Student: The target is a PqqD family protein from Erythrobacteraceae: MAMIRKAASDIIETDVDDETIIVSLESGEMFSLSGTARAIWEKLEAGMDESDLVDALTDEFEVEEEVLRADLAKFLADSREAGLIES

The starting design is a 90-residue minibinder: DDEDIEAVIEFAKELVKALREFREEKEEEDDDDGIIRMRRYTEEEFRALAEKQGQPYFKAEKLDDDTIVYIYNPSTGTWSTYPLERRNRQ

Predicted starting complex, target first:
């Protein structure tokens, strides 16, 4: 599995209330992450593969692993398409 | 340059708040049943907001080695430009 991390040189990020706002310098699009998505984003600061993300998130949140895996895969695919992460 | 980044960040906060209100006004609900929520704000939404309310517009462009951020400030009716230097130059 590939190590996933923030595309730090291509984004700007800041916090607004309980959400994290990301601006893609490649596309000019803005994104808002809340709740579990913020937790994932923070873990990607040092980098983490998808399997480790699942383990960490099931430890931290009460969620079915299969539901989490599906949502995480979608979140990672969307984030990669948007240029927010590197794999 | 640090001042430019900070200015972009502050304006991005205001734009996100305006876009959230714009979406609620349209009565559109997010049907995403997922537990991992990422909300995407697009240039089309910025443009629609500007057309309806004469409100902020945010755009970023690649120009050679730099990214140029353009922000419309409806309070003053003016545009600002923020050239942000790229970190990984080739």
């Amino acid at each position: 599995m590939a190590m996933i991390r923030k595309a730090a040189s291509d984004i700007i990020e800041t916090d607004v209330d309980d959400e994290t706002i990301i601006v893609s310098l490649e596309s000019g699009e803005m994104f808002s992450l809340s709740g579990t998505a913020r937790a994932i984003w923070e873990k990607l600061e040092a980098g983490m593969d998808e399997s480790d993300l699942v383990d960490a998130l099931t430890d931290e949140f009460e969620v079915e692993e299969e539901v989490l895996r599906a949502d995480l895969a979608k979140f990672l695919a969307d984030s990669r398409e948007a240029g927010l992460i590197e794999s | 340059d640090d001042e430019d980044i900070e200015a972009v960040i502050e304006f991005a906060k205001e734009l996100v708040k305006a876009l959230r209100e714009f979406r609620e006004e349209k009565e559109e609900e997010d049907d995403d049943d997922g537990i991992i929520r990422m909300r995407r704000y697009t240039e089309e939404e910025f443009r629609a907001l500007a057309e309806k309310q004469g409100q902020p517009y945010f755009k970023a462009e690649k120009l050679d080695d730099d990214t140029i951020v353009y922000i419309y400030n409806p309070s003053t009716g003016t545009w600002s430009t923020y050239p942000l230097e790229r970190r990984n130059r080739q």

Where do they meet?

Tutor: The binder's first strand pairs with target M30 and S32, and its first helix lies across target I12, T14, V16 and I21. Binder I35 and I36 sit against the target's helices, while later strands approach target V23, L25 and E26. All structures and outcomes here are computed, with no experimental test.

Student: Binder I35 touches target V63, L68 and D71, F46 touches target M30, and L84 target L25. How does I35L with F46V and L84Q rank against the start?

Tutor: They look equivalent in predicted binding, so the start remains the baseline, the design to beat. L35 keeps its partners, while V46 and Q84 only graze the target, suggesting those two contacts matter little.

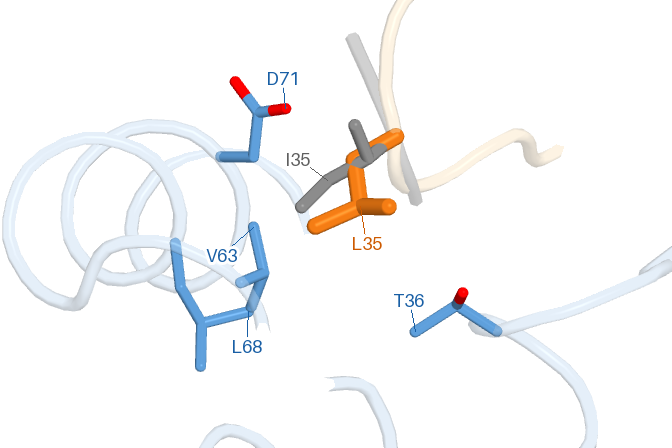
I35L beside target T36, V63, L68 and D71, with the old side chain gray, the new orange and target residues blue. Dashes in these pictures mark polar contacts in a single prediction; only those that persist from model to model count as bonds in the text.

Student: Loop residue R87 brushes target S9. Is binding better or worse with R87L?

Tutor: Most likely neither. L87 has no lasting contact, and there was probably little to lose.

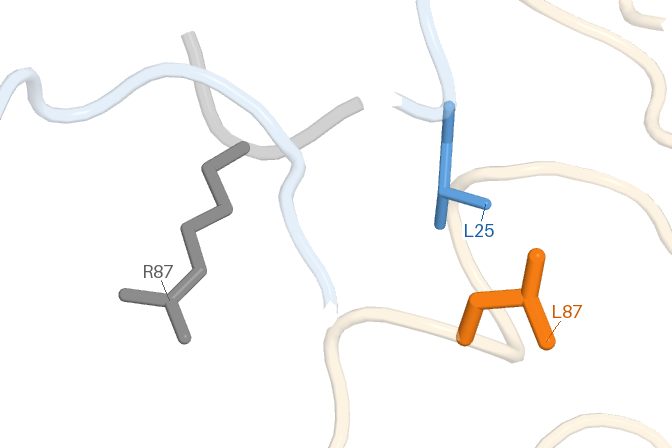
R87L near target L25, with the old binder overlaid on the new pose.

Student: A12 grazes target V23 and M30, Y41 pairs with and rests on target M30, and L84 touches target L25. Would A12E, Y41D and L84I compromise the hold?

Tutor: Yes, severely, by prediction, and no reliable pose emerges. Two acids beside a hydrophobic patch on an acidic target are plausible causes, though neither is isolated.

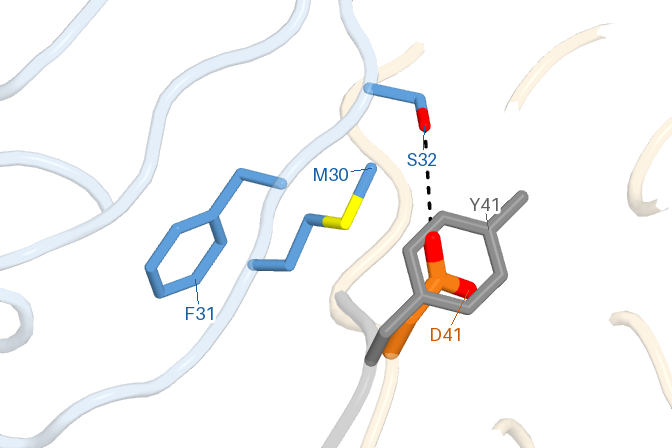
Y41D with target M30, F31 and S32.

Student: M38, in the first strand, lies against target F31, L33, F75 and D78. Does M38W destabilize the association?

Tutor: No, predicted stability is about the same. Tryptophan meets the same residues, so this pocket seems to accept extra bulk without rewarding it.

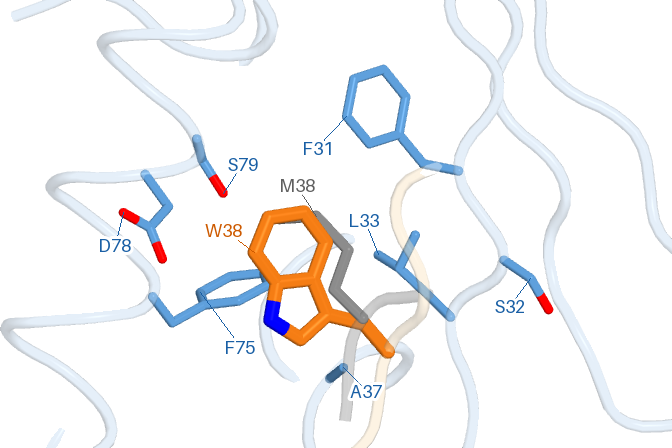
M38W among target F31, L33, F75 and D78.

Student: Helix residue V16 touches target I21 and M30, R37 skims target S32 to S34, and F58 covers target V23 and M30. Might V16Y, R37H and F58L bind more poorly?

Tutor: No, they should bind far better, and become the baseline. Y16 spreads over target V16, E19, I21, M30 and S32, hydrogen-bonding to E19. H37 gains a backbone hydrogen bond with target S34, and L58 fits against target V23 and G28. Broader packing and longer strand pairing may both help, but the credit can't be divided.

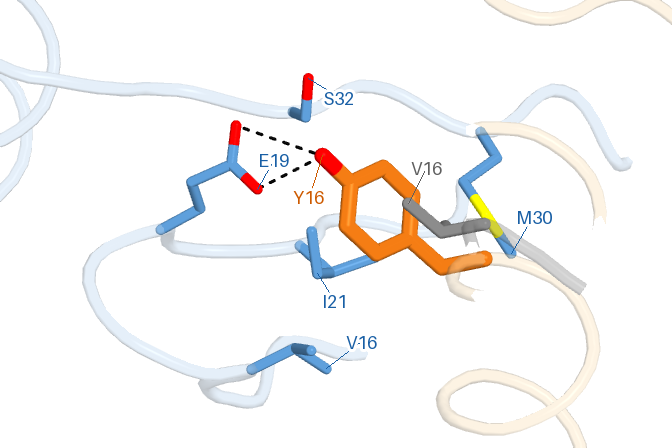
V16Y with target V16, E19, I21, M30 and S32.

Student: K13 touches target T14 and V16, Y16 bonds to target E19, and I36 nestles among target A37, I40, D71, L72 and F75. How does K13F with Y16F and I36V rank?

Tutor: The baseline is predicted to bind far more strongly. F13 loses target T14, F16 lacks the hydroxyl for target E19, and the shorter V36 misses target L72. Any of these could contribute.

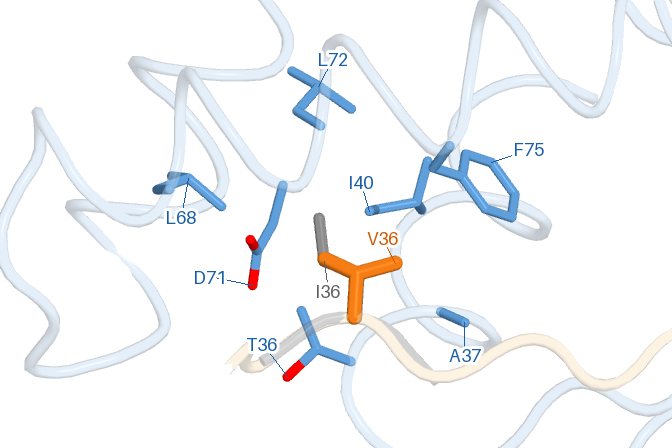
I36V with target A37, I40, D71, L72 and F75.

Student: T67, in the third strand, touches target L25. Better or worse with T67Q?

Tutor: Better, most likely, and this becomes the baseline. Glutamine keeps that contact and hydrogen-bonds to target D10 and the backbone of target S9. Its longer reach and polar amide probably explain the gain.

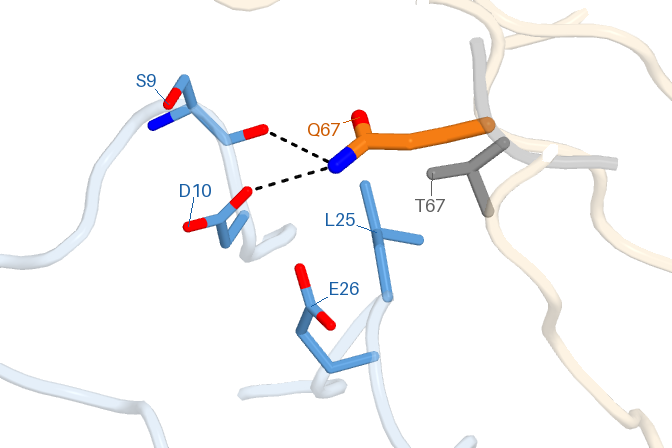
T67Q with target S9, D10, L25 and E26.

Student: I35 rests on target V63, L68 and D71, with backbone bonds to target T36 and D71. Would I35S compromise the hold?

Tutor: Unlikely; the modelled hold stays about the same. Serine only skims target T36 and D71, so this loop position seems dispensable despite its contacts.

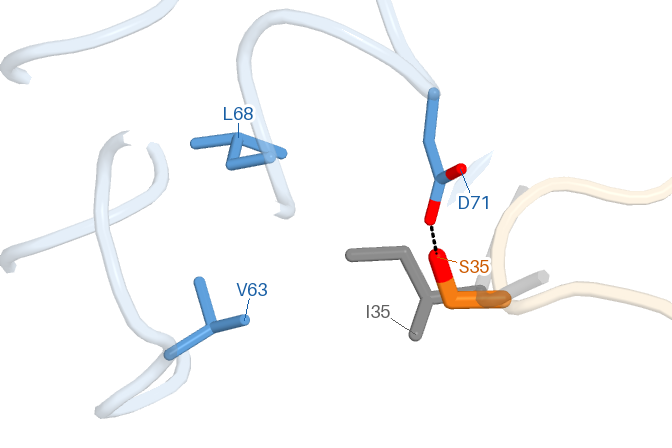
I35S beside target V63, L68 and D71.

Student: M38 fills the pocket at target F31 and F75, and R39 pairs with target S32. Does I35S together with M38R and R39V destabilize the association?

Tutor: Yes, it is predicted to become far less stable, and the pose shifts. R38 forms a salt bridge with target E29, V39 pairs with target M30 instead, and binder I36 leaves target A37 and I40. Since I35S alone is tolerated, suspicion falls on the strand swaps, perhaps because a charge suits that greasy pocket poorly.

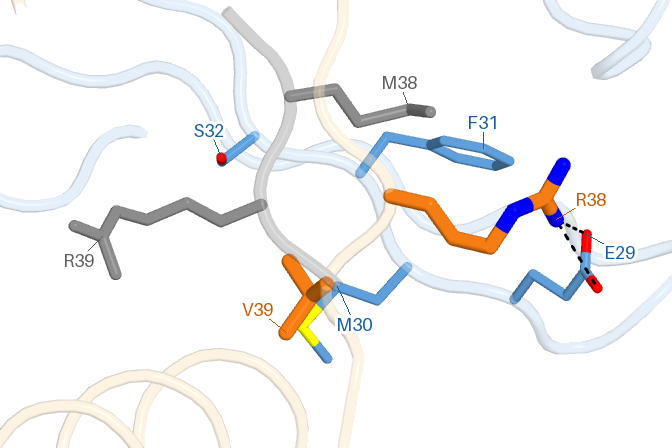
M38R and R39V with target E29, M30, F31 and S32, the old binder overlaid on the new pose.

Student: I5 has no stable contact, I9 touches target I12 and T14, and K62 forms a salt bridge with target E26. Might I5R, I9Q and K62V bind more poorly?

Tutor: No, binding should be similar. R5 and Q9 touch target I12, Q9 bonds to the backbone of target E13, and V62 rests against target E26. Gains and losses may cancel.

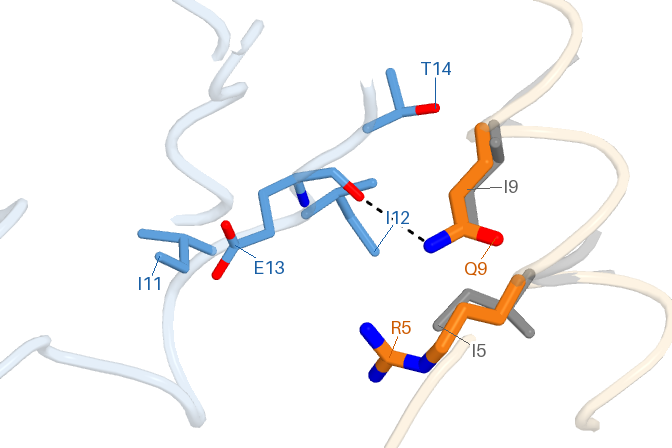
I5R and I9Q along target I11, I12, E13 and T14.

Student: R39 pairs through its backbone with target S32. How does R39V alone rank?

Tutor: The baseline is predicted to bind more strongly. The pairing survives, but binder T42 loses target E29 and binder L58 loses target V23. The local contacts don't explain it; arginine's charge may help against an acidic target.

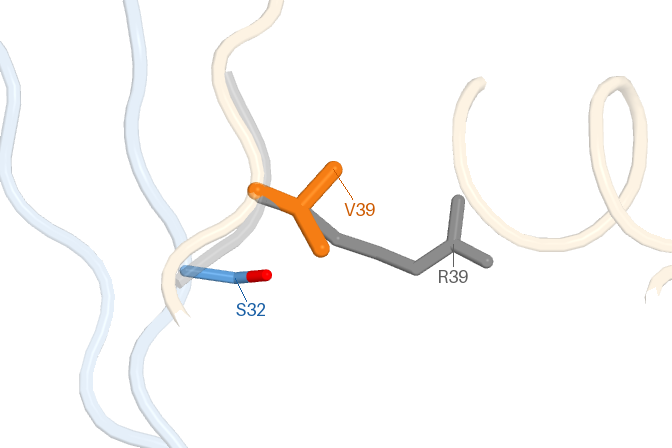
R39V beside target S32.

Student: K17, on the first helix, touches target V16. Better or worse with K17R?

Tutor: Most likely neither. Arginine preserves both the contact and the charge.

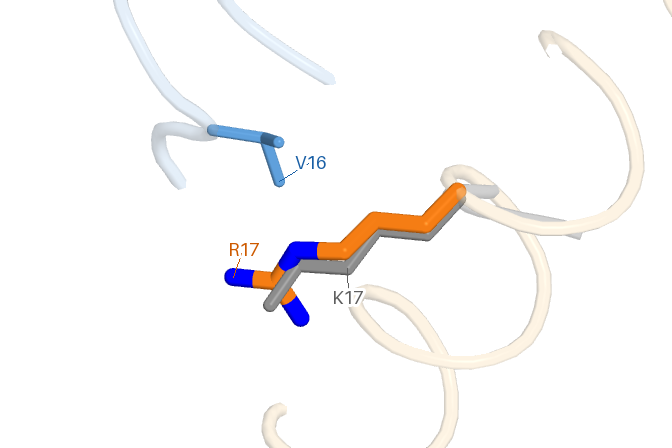
K17R beside target V16.

Student: L58, in the second strand, sits on target V23 and G28. Would L58I compromise the hold?

Tutor: Yes, a large loss is predicted. I58 only grazes target G28, and binder Q67 loses its bond to target S9. Isoleucine is equally large but branches nearer the backbone, so shape probably matters.

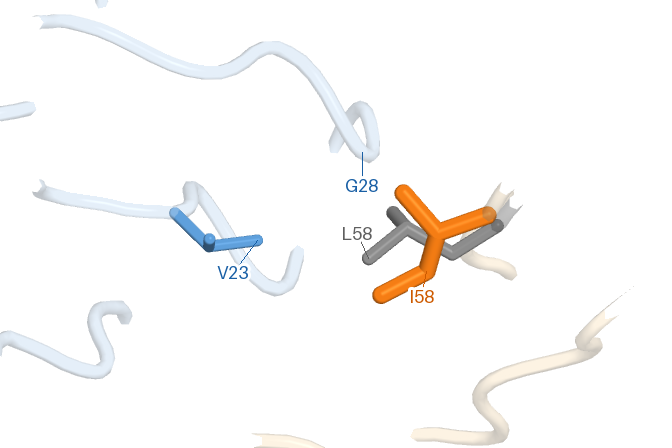
L58I with target V23 and G28.

Student: K13 touches target T14 and V16, Y16 bonds to target E19, and L84 touches target L25. Do K13R, Y16F and L84F destabilize the association?

Tutor: Yes, predicted stability falls sharply. All three keep their packing, and R13 adds a bond to the backbone of target D15. But F16 again cannot hydrogen-bond to target E19, making the missing hydroxyl a recurring suspect.

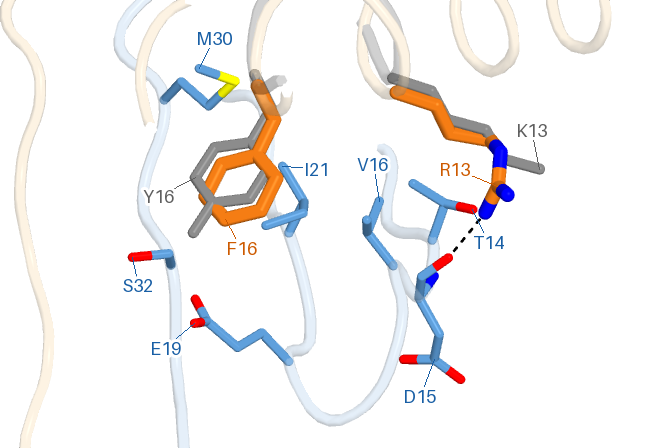
Y16F and K13R with target T14, D15, V16, E19, I21 and M30.

Student: Y16 spans target E19, I21, M30 and S32, M38 meets target F31 and F75, and F46 brushes target G28 and M30. Might Y16R, M38L and F46I bind more poorly?

Tutor: Yes, much poorer binding is expected. R16 forms salt bridges with target D17 and E19 but abandons target M30 and S32. L38 stays in its pocket, and I46 touches target E29 and M30. Charge may not replace the ring's packing, though no swap is isolated.

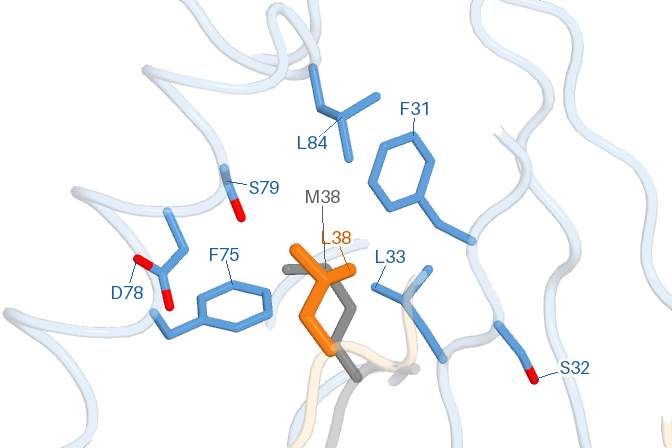
M38L with target F31, L33, F75, D78 and L84.

Student: Back to L58, on target V23 and G28. How does L58H rank?

Tutor: The baseline is far stronger in the prediction. H58 makes no lasting contact, and binder Q67 loses target S9 and L25. A polar ring probably fits this hydrophobic spot badly.

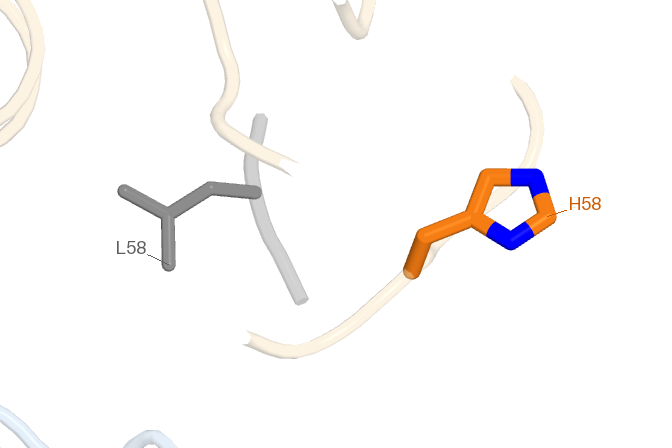
L58H, with the old binder overlaid on the new pose and no target residue close enough to draw.

Student: Helix residue V8 touches target I12. Better or worse with V8A?

Tutor: Much worse, most likely. Alanine no longer reaches target I12, while binder L15 loses target M30 and binder L58 loses target G28. Valine may help seat the whole helix.

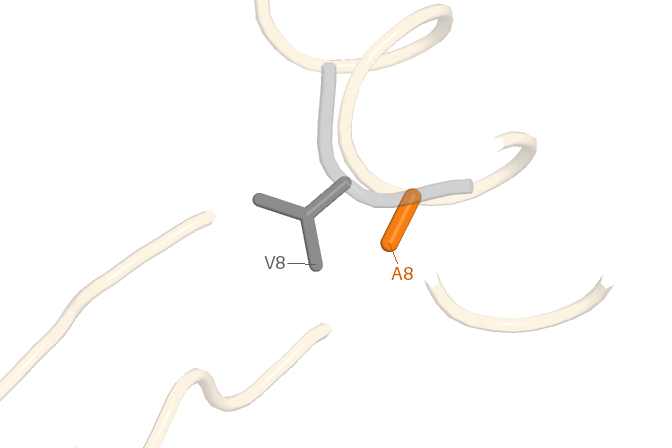
V8A, with the old binder overlaid on the new pose and no target residue in range.

Student: K62 forms that salt bridge with target E26. Would K62F compromise the hold?

Tutor: Yes, a weaker hold is predicted. F62 touches target E26 without pairing charges. Since the variant containing K62V holds level, either the ring's bulk adds a cost or the accompanying swaps compensated there.

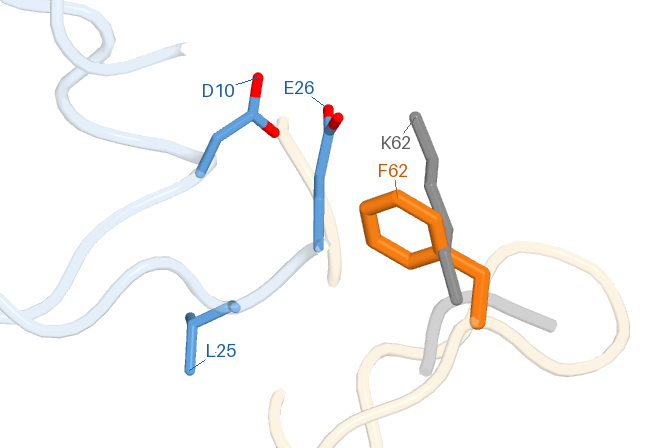
K62F with target D10, L25 and E26.

Student: Which design is best overall?

Tutor: The one carrying V16Y, R37H, F58L and T67Q, predicted to bind far better than the start, with a confidently modelled interface: DDEDIEAVIEFAKELYKALREFREEKEEEDDDDGIIHMRRYTEEEFRALAEKQGQPYLKAEKLDDDQIVYIYNPSTGTWSTYPLERRNRQ

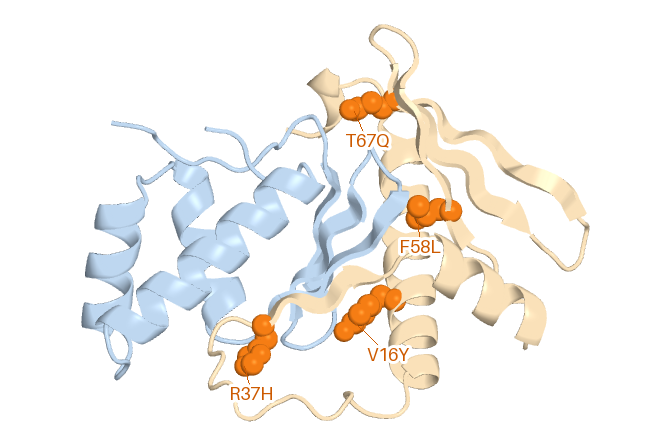
The final complex, target pale blue and binder pale orange, with side chains changed from the start as orange spheres.

Student: So what does this target want from a binder?

Tutor: The predictions favor a strand paired with target M30 and S32, with hydrophobic binder residues 36 and 38 facing the target's helices. Single swaps support valine at binder position 8 against target I12, leucine at 58 against target V23, glutamine at 67 for target S9 and D10, arginine at 39, and lysine over phenylalanine at 62. Tyrosine at 16, packing on target M30 while bonding to E19, is favored too, though only combined swaps support it. Binder positions 17, 35 and 87 look tolerant. The predictions argue against shrinking V8 or reshaping L58 and, less certainly, against dropping Y16's hydroxyl or placing charges at 12, 38 or 41.